User: The target is a peptide methionine sulfoxide reductase from Alphaproteobacteria: MNAFLDALDRLPVGYSEGLYRGTRWAVTLSASSDERRRWLWGEELGGAGRVSFNLYMLESGPALRPCEMPAEDVVAFVLGYEPEDAQPAEAVR

The starting design is a 68-residue minibinder: NRIAELAREVKAVGEDPSKLRAVVDLLLPLSRKEFKEVFDKAEESFSDEGQFMRVVAAIWKGLHRARQ

Here is the predicted structure of the unmutated complex.
Amino acid sequence: MNAFLDALDRLPVGYSEGLYRGTRWAVTLSASSDERRRWLWGEELGGAGRVSFNLYMLESGPALRPCEMPAEDVVAFVLGYEPEDAQPAEAVR
Amino acid sequence: NRIAELAREVKAVGEDPSKLRAVVDLLLPLSRKEFKEVFDKAEESFSDEGQFMRVVAAIWKGLHRARQ
């Protein structure tokens, strides 16, 4: 859960495009202004892949609510998605 | 009240997707802070969180395309 939340916090809010497992994806990440609710909608560009979830920051802890998909797939996506503007090309040299 | 007016336009996209382009144009001059306030207000009128998410994603995509 902590690695998931850390990775989610590094993603750009709003619309971004990037790579996941070698294919291009369009991702939208939004949050309520009090940050108690976050949601993500992703779609594979040129393919049929989709990812979607809500995350609620409850008193009992974070509650991940995938939209018609396994939580493991949501976690893997967030951990592996690389927005194109998140890491400069120089960091790979 | 501007936030509330724009929030109603966002809700209307969920009921009539053909309004998407007009609503993107209305939201285009807003700051990131203003977008969050509009979306927070709009969410109050959606009964289906999935529908809300898809509408917001469509709007963000439209804004991205308009800025290219």

Where do they meet?

Reply: All structures and outcomes here come from computation, so they are plausible but have not been measured. Binder helix 4 lies across target strands bearing Tyr15, Thr28, Trp39 and Trp41. Binder helix 3 reaches target Val13, the loop at Ser32 and Ser33, and the charged Glu35 and Arg37. Each variant is compared with the parent, meaning the best design so far.

User: What does D25E do?

Reply: It is predicted to leave binding about the same. This position in binder helix 2 makes no lasting target contact as either aspartate or the longer glutamate. The starting design remains the parent.

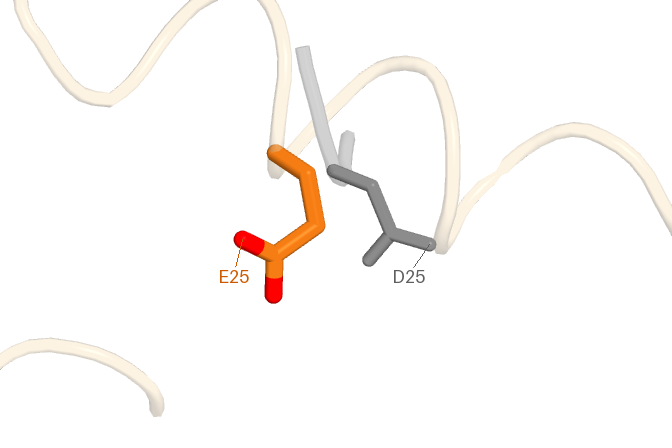
D25E is shown with the old side chain gray and the new one orange; target residues, blue in close-ups, are too distant to appear here. Throughout, dashed lines are the polar contacts of just the one model drawn; the text counts only contacts that most of the models share.

User: What about R32Q?

Reply: This mutation is predicted to improve binding. Binder Arg32, in helix 3, rests against target Val13, whereas glutamine only grazes it. A shorter, neutral side chain may suit that hydrophobic neighbour better, though the contacts alone don't explain the gain. R32Q is carried forward.

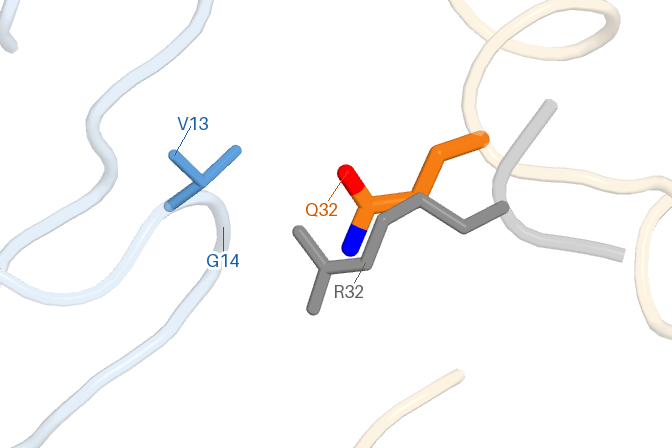
R32Q is shown beside target Val13 and Gly14.

User: And L27F+M53K?

Reply: Little change in binding is expected. Binder position 27, in helix 2, has no persistent target contact either way. In helix 4, binder Met53 lies against target Trp39 and Cys67. Lysine keeps the Trp39 contact and hydrogen-bonds to target Asn54, but brings its positive charge near target Arg37, so gain and cost may cancel. The parent stays.

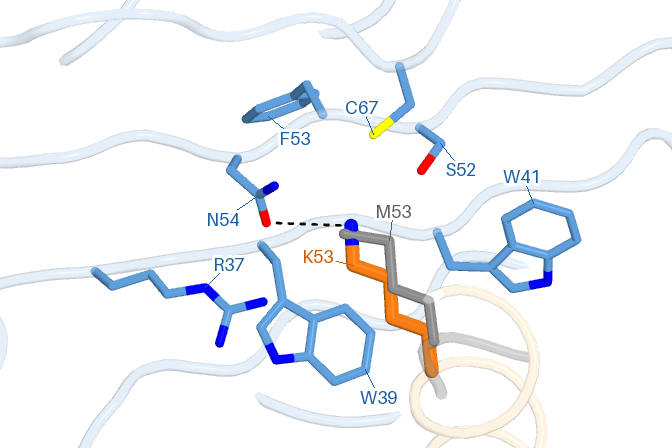
M53K is shown among target residues including Arg37, Trp39, Asn54 and Cys67.

User: How does M53K+A57K fare?

Reply: The pair is predicted to impair binding severely and is dropped. In the parent's helix 4, Met53 touches target Trp39 and Cys67, while Ala57 sits against target Thr28 and Trp41. With both lysines, the binder cannot be placed reliably. Crowding at the alanine's site is one possible cause.

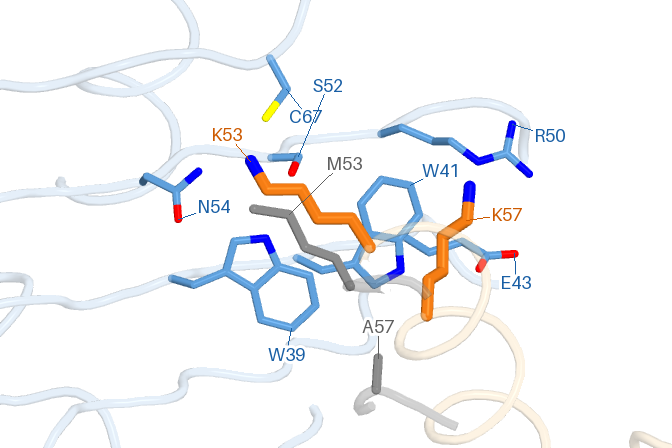
M53K+A57K is shown with target residues including Trp39, Trp41, Glu43 and Asn54.

User: What does K36D+Q68R do?

Reply: It is expected to hurt, so neither mutation is kept. Binder Lys36, in helix 3, runs along target Ala31, Ser32 and Ser33 and forms a salt bridge with target Glu35. Binder Gln68, at the chain's end, has no regular target partner. The variant's placement is uncertain. Aspartate might repel Glu35, but the effects of the two mutations cannot be separated.

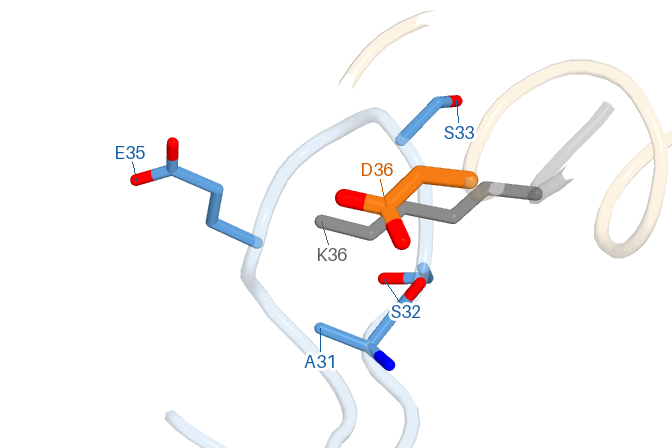
K36D is shown near target Ala31, Ser32, Ser33 and Glu35.

User: What happens with A57K alone?

Reply: It is expected to hurt, though less than when paired with M53K. No dependable bound arrangement emerges, but a long, charged side chain probably fits poorly where alanine meets target Thr28 and Trp41. The binder keeps Ala57.

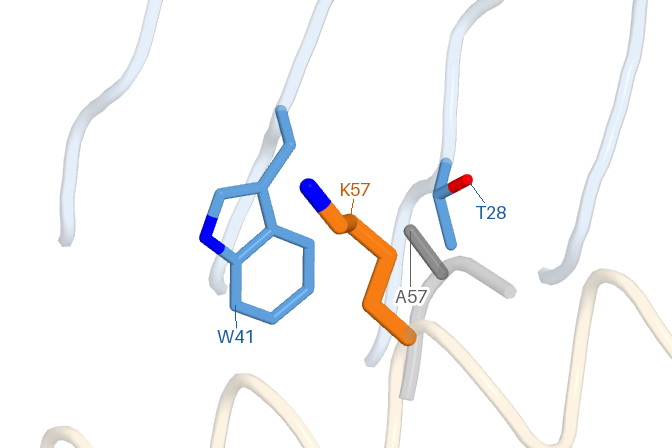
A57K is shown with target Thr28 and Trp41.

User: And R54W+W60S?

Reply: This variant is predicted to impair binding. Both positions are in binder helix 4. Residue 54 touches target Trp41 as either arginine or tryptophan. Binder Trp60 covers target Gly14 and Thr28, whereas serine only brushes target Tyr15 and Thr28. Glycine leaves room for a broad ring, so losing that cover is a plausible cause, although R54W may contribute. The parent is unchanged.

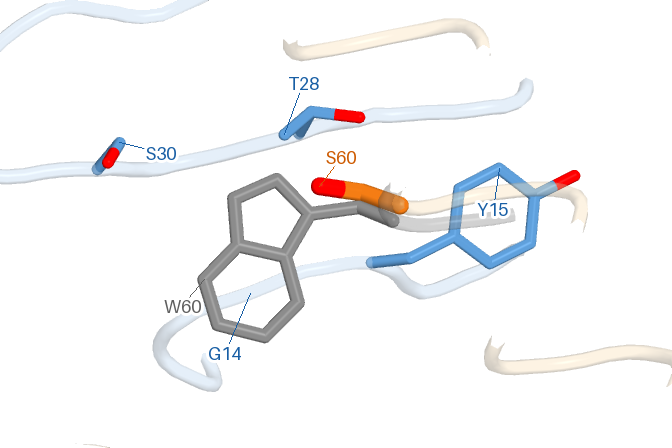
W60S is shown with target Gly14, Tyr15, Thr28 and Ser30.

User: What about E43V?

Reply: Valine here is expected to hurt and is not adopted. Binder Glu43, in helix 3, makes a salt bridge with target Arg37. The variant's contacts are unclear, but valine offers arginine no polar partner, and its branched shape is also less suited to a helix.

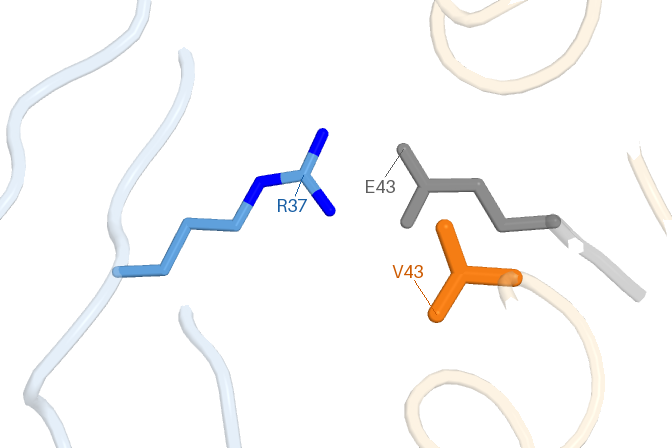
E43V is shown beside target Arg37.

User: How does K61Y+R67E turn out?

Reply: It is predicted to impair binding greatly. In binder helix 4, Lys61 lies against the ring of target Tyr15, while Arg67 has no sustained target contact. The variant has no trustworthy position on the target, so contacts cannot explain the loss. Both mutations remove positive charge, which might matter. Neither is retained.

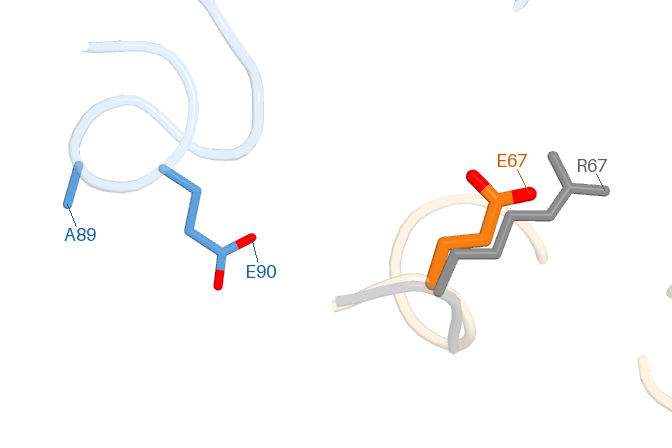
R67E is shown with target Ala89 and Glu90.

User: And K61L+Q68N?

Reply: This pair is expected to hurt, and the parent stands. Leucine replaces the lysine against target Tyr15, and asparagine replaces the binder's unengaged last residue. The new contacts cannot be read with confidence. Both variants that replace Lys61 suffer, which suggests that lysine suits the site, but neither isolates it.

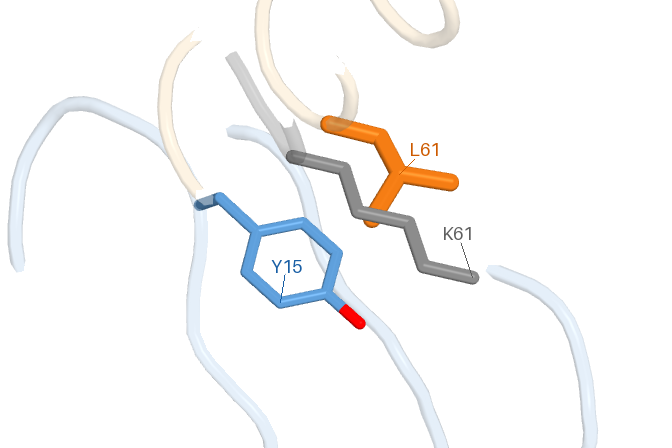
K61L is shown next to target Tyr15.

User: What does K36L+M53K do?

Reply: It is predicted to improve binding greatly and becomes the parent. Binder Leu36 touches only target Ser33, giving up lysine's contacts with Ala31 and Ser32 and its salt bridge to Glu35. Binder Lys53 loses methionine's contact with target Cys67, but stays against Trp39 and hydrogen-bonds to Asn54. Elsewhere, binder Trp60 gains contact with target Ser30, and binder Ala57 leaves target Trp41.

Lysine may suit position 53 because its carbon chain can lie on a ring while its tip reaches a polar partner. The close approach to target Arg37 seen in L27F+M53K does not appear here. Since M53K brings no gain in its earlier pairings, the benefit could come from K36L or from the combination.

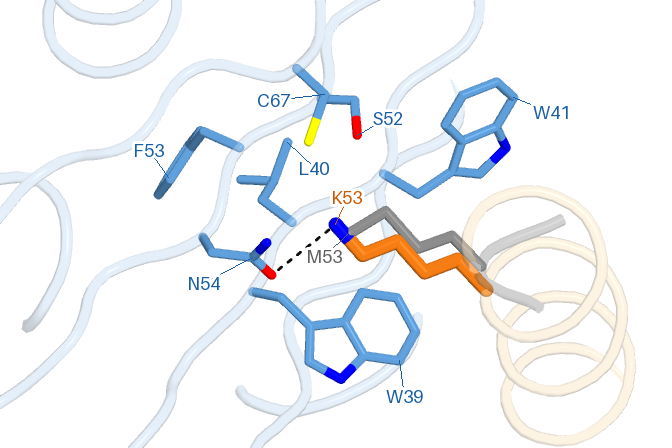
M53K is shown among target residues including Trp39, Trp41, Asn54 and Cys67.

User: What about L36V+V56Q?

Reply: The pair is expected to hurt badly and is set aside. In the parent, Leu36 meets target Ser33, and Val56, in helix 4, rests on target Trp39. The variant cannot be positioned with any certainty. Valine may be too short to reach the loop, or polar glutamine may be a poor partner for the ring.

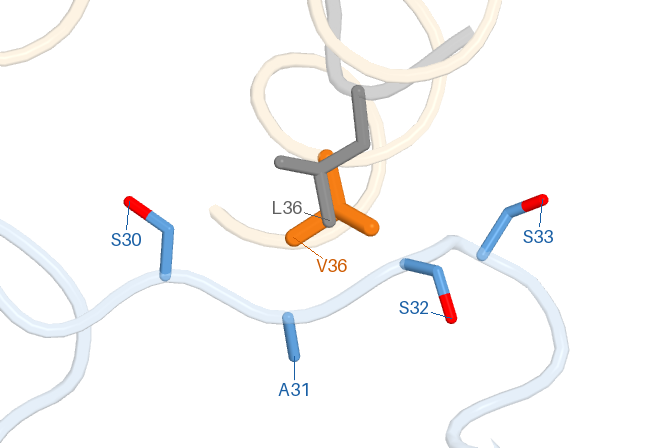
L36V is shown with target Ser30, Ala31, Ser32 and Ser33.

User: And K53E+W60Y?

Reply: These mutations are predicted to impair binding severely. Binder Glu53 forms a salt bridge with target Arg37 and touches Trp39 and Trp41, but lacks lysine's hydrogen bond to Asn54. Binder Tyr60 keeps tryptophan's contacts with target Val13, Gly14, Thr28 and Ser30, including a hydrogen bond to Ser30.

Binder Gln32 settles onto target Val13, while binder Glu49, Val56 and Ala57 lose target Asn54, Trp39 and Thr28, respectively. The charge reversal may unsettle helix 4, though the smaller ring could share the blame. The parent is kept.

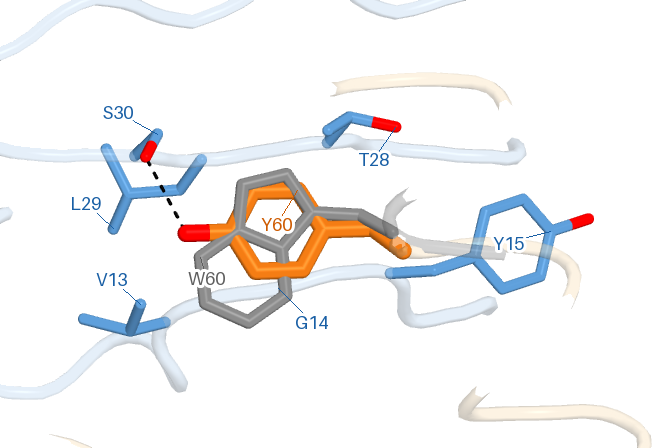
W60Y is shown with target residues including Val13, Gly14, Thr28 and Ser30.

User: How does E43Q fare?

Reply: Binding is expected to stay much the same. The salt bridge to target Arg37 becomes a hydrogen bond, and binder Lys53 gains a hydrogen bond to target Ser52. Taken with E43V, this suggests that a polar partner for Arg37 matters more than a negative charge. The binder retains Glu43.

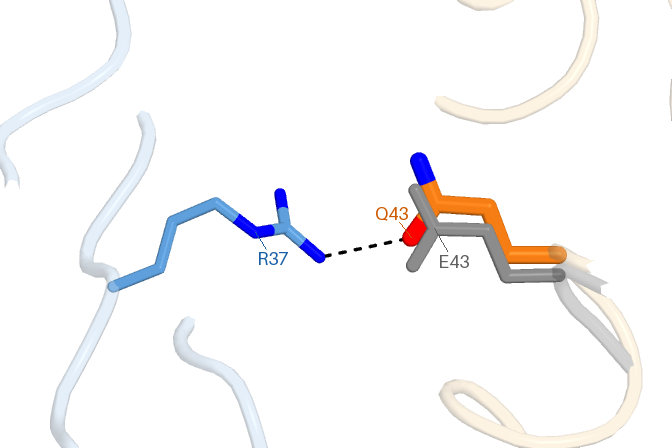
E43Q is shown beside target Arg37.

User: What happens with L36Y+A57M?

Reply: It is expected to hurt a great deal and is dropped. Binder Tyr36 spreads over target Ser30 through Ser33, where leucine touches only the last. Binder Met57 reaches beyond alanine's partner, target Thr28, to Tyr15, Ala26, Val27, Trp41 and Glu43.

The binder shifts. Its Phe52 gains target Trp39 and its Lys53 gains target Trp41 and Ser52, but its Trp60 loses target Val13 and Ser30, hydrogen bond included. The added bulk probably pushes the binder out of a better fit, despite the new contacts.

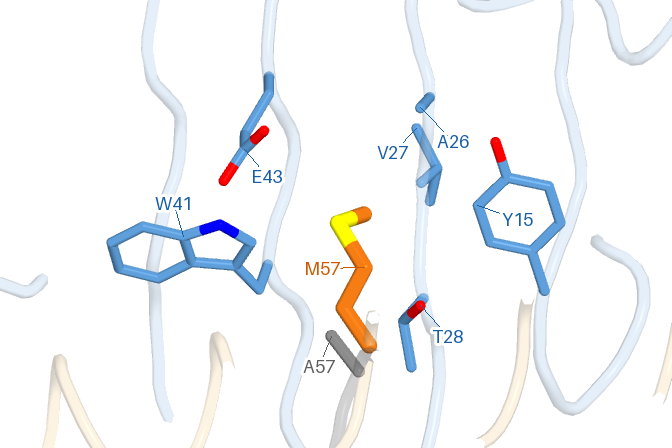
A57M is shown among target residues including Tyr15, Thr28, Trp41 and Glu43.

User: And K53I+H64A?

Reply: This variant is predicted to impair binding sharply. Binder Ile53 still touches target Trp39 but cannot make lysine's hydrogen bond to Asn54. Further along helix 4, Ala64 still meets target Tyr15, with less surface to offer than histidine's ring. Either loss could matter, and the parent stays.

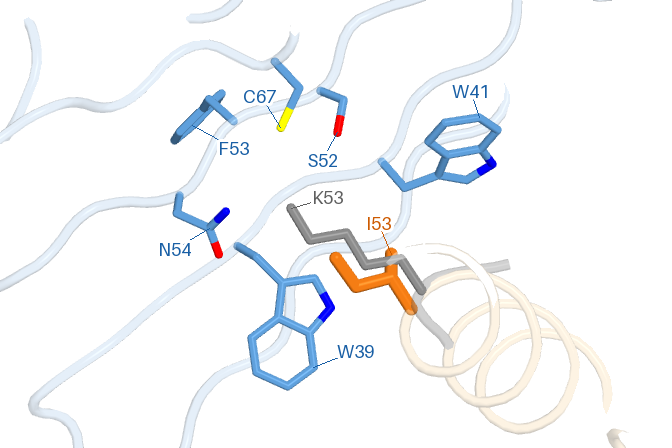
K53I is shown with target residues including Trp39, Trp41, Ser52 and Asn54.

User: What does D40E do?

Reply: It is expected to hurt severely. Binder Asp40, in helix 3, lies against target Ser32 and Ser33 and hydrogen-bonds to both the backbone and side chain of Ser33. Glutamate keeps those bonds but packs only against Ser32. Binder Leu36 also loses target Ser33, and binder Trp60 its packing against target Ser30, while binder Gln32 and Phe52 pick up target Val13 and Trp39. The extra methylene probably holds the helix farther from the loop. Asp40 remains.

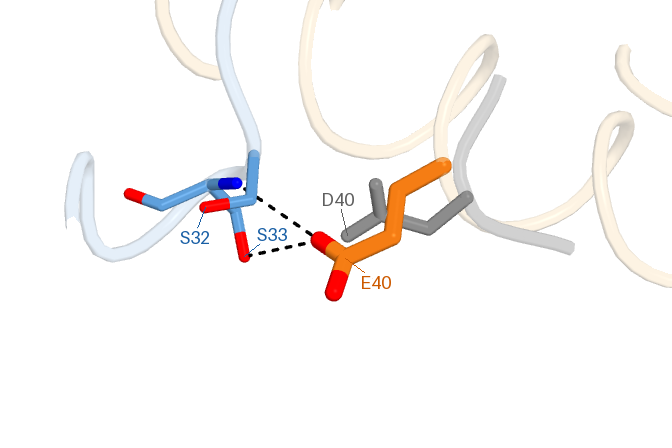
D40E is shown with target Ser32 and Ser33.

User: What about W60Y+H64F?

Reply: Together they are predicted to impair binding. Binder Tyr60 keeps target Gly14, Thr28 and Ser30, with the hydrogen bond, but no longer reaches Val13. Binder Phe64 meets target Tyr15 as histidine does. Binder Lys53 adds hydrogen bonds to target Ser52 and the backbone of Phe53. The smaller ring at 60 may be responsible, or the lost polarity at 64. Neither mutation is kept.

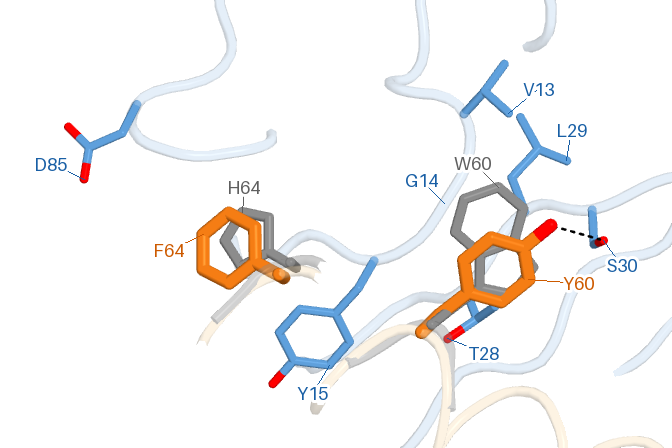
W60Y+H64F is shown with target residues including Val13, Tyr15, Ser30 and Asp85.

User: And Q32D+V56A?

Reply: This pair is expected to hurt and is not carried forward. Binder Asp32 loses glutamine's faint contact with target Val13. Binder Ala56 still touches target Trp39, and binder Ala57 regains target Trp41. The contacts explain little, though alanine may cover the ring less fully than valine.

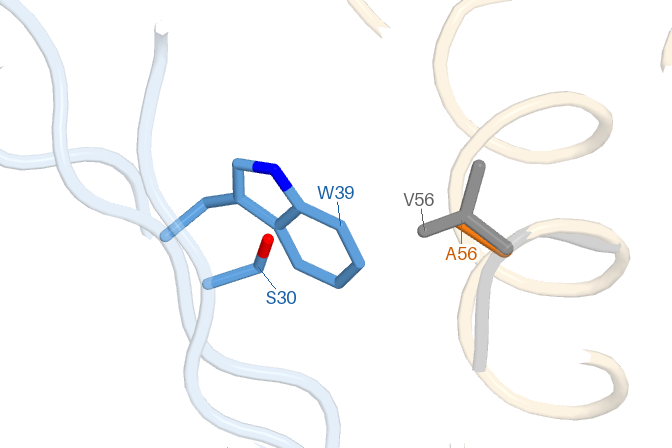
V56A is shown near target Ser30 and Trp39.

User: Which design is best overall?

Reply: The one carrying R32Q+K36L+M53K, which is predicted to bind far better than the start and has a confidently modelled interface: NRIAELAREVKAVGEDPSKLRAVVDLLLPLSQKEFLEVFDKAEESFSDEGQFKRVVAAIWKGLHRARQ

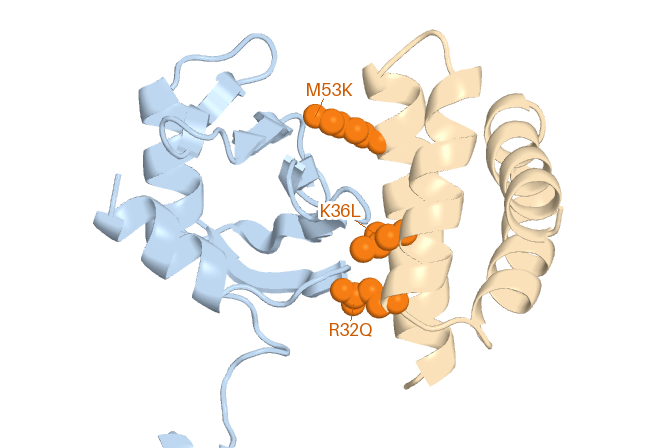
The final complex is shown with the target pale blue, the binder pale orange and the side chains of R32Q+K36L+M53K as orange spheres.

User: What does this target want from a binder?

Reply: The predictions favor a helix lying close along the target's strands. On binder helix 4, that means a broad Trp60 over target Val13, Gly14, Thr28 and Ser30, a small Ala57 at target Thr28, and a hydrophobic Val56 on target Trp39. Binder Lys53, favored together with Leu36, spans target Trp39 and Asn54. Binder Lys61 and His64 meet target Tyr15, binder Arg54 rests on target Trp41, and binder Glu49 engages target Arg37 and Asn54.

On helix 3, they favor the short Asp40 at the target's serine loop, glutamate or glutamine at 43 facing target Arg37, and glutamine over arginine at 32.

They argue against lengthening Asp40, putting valine at 43 or placing lysine at 57. With less certainty, because the mutations come in pairs, they also disfavor other bulk at 57, shrinking Trp60, glutamate or isoleucine at 53, and replacing Val56, Lys61 or His64.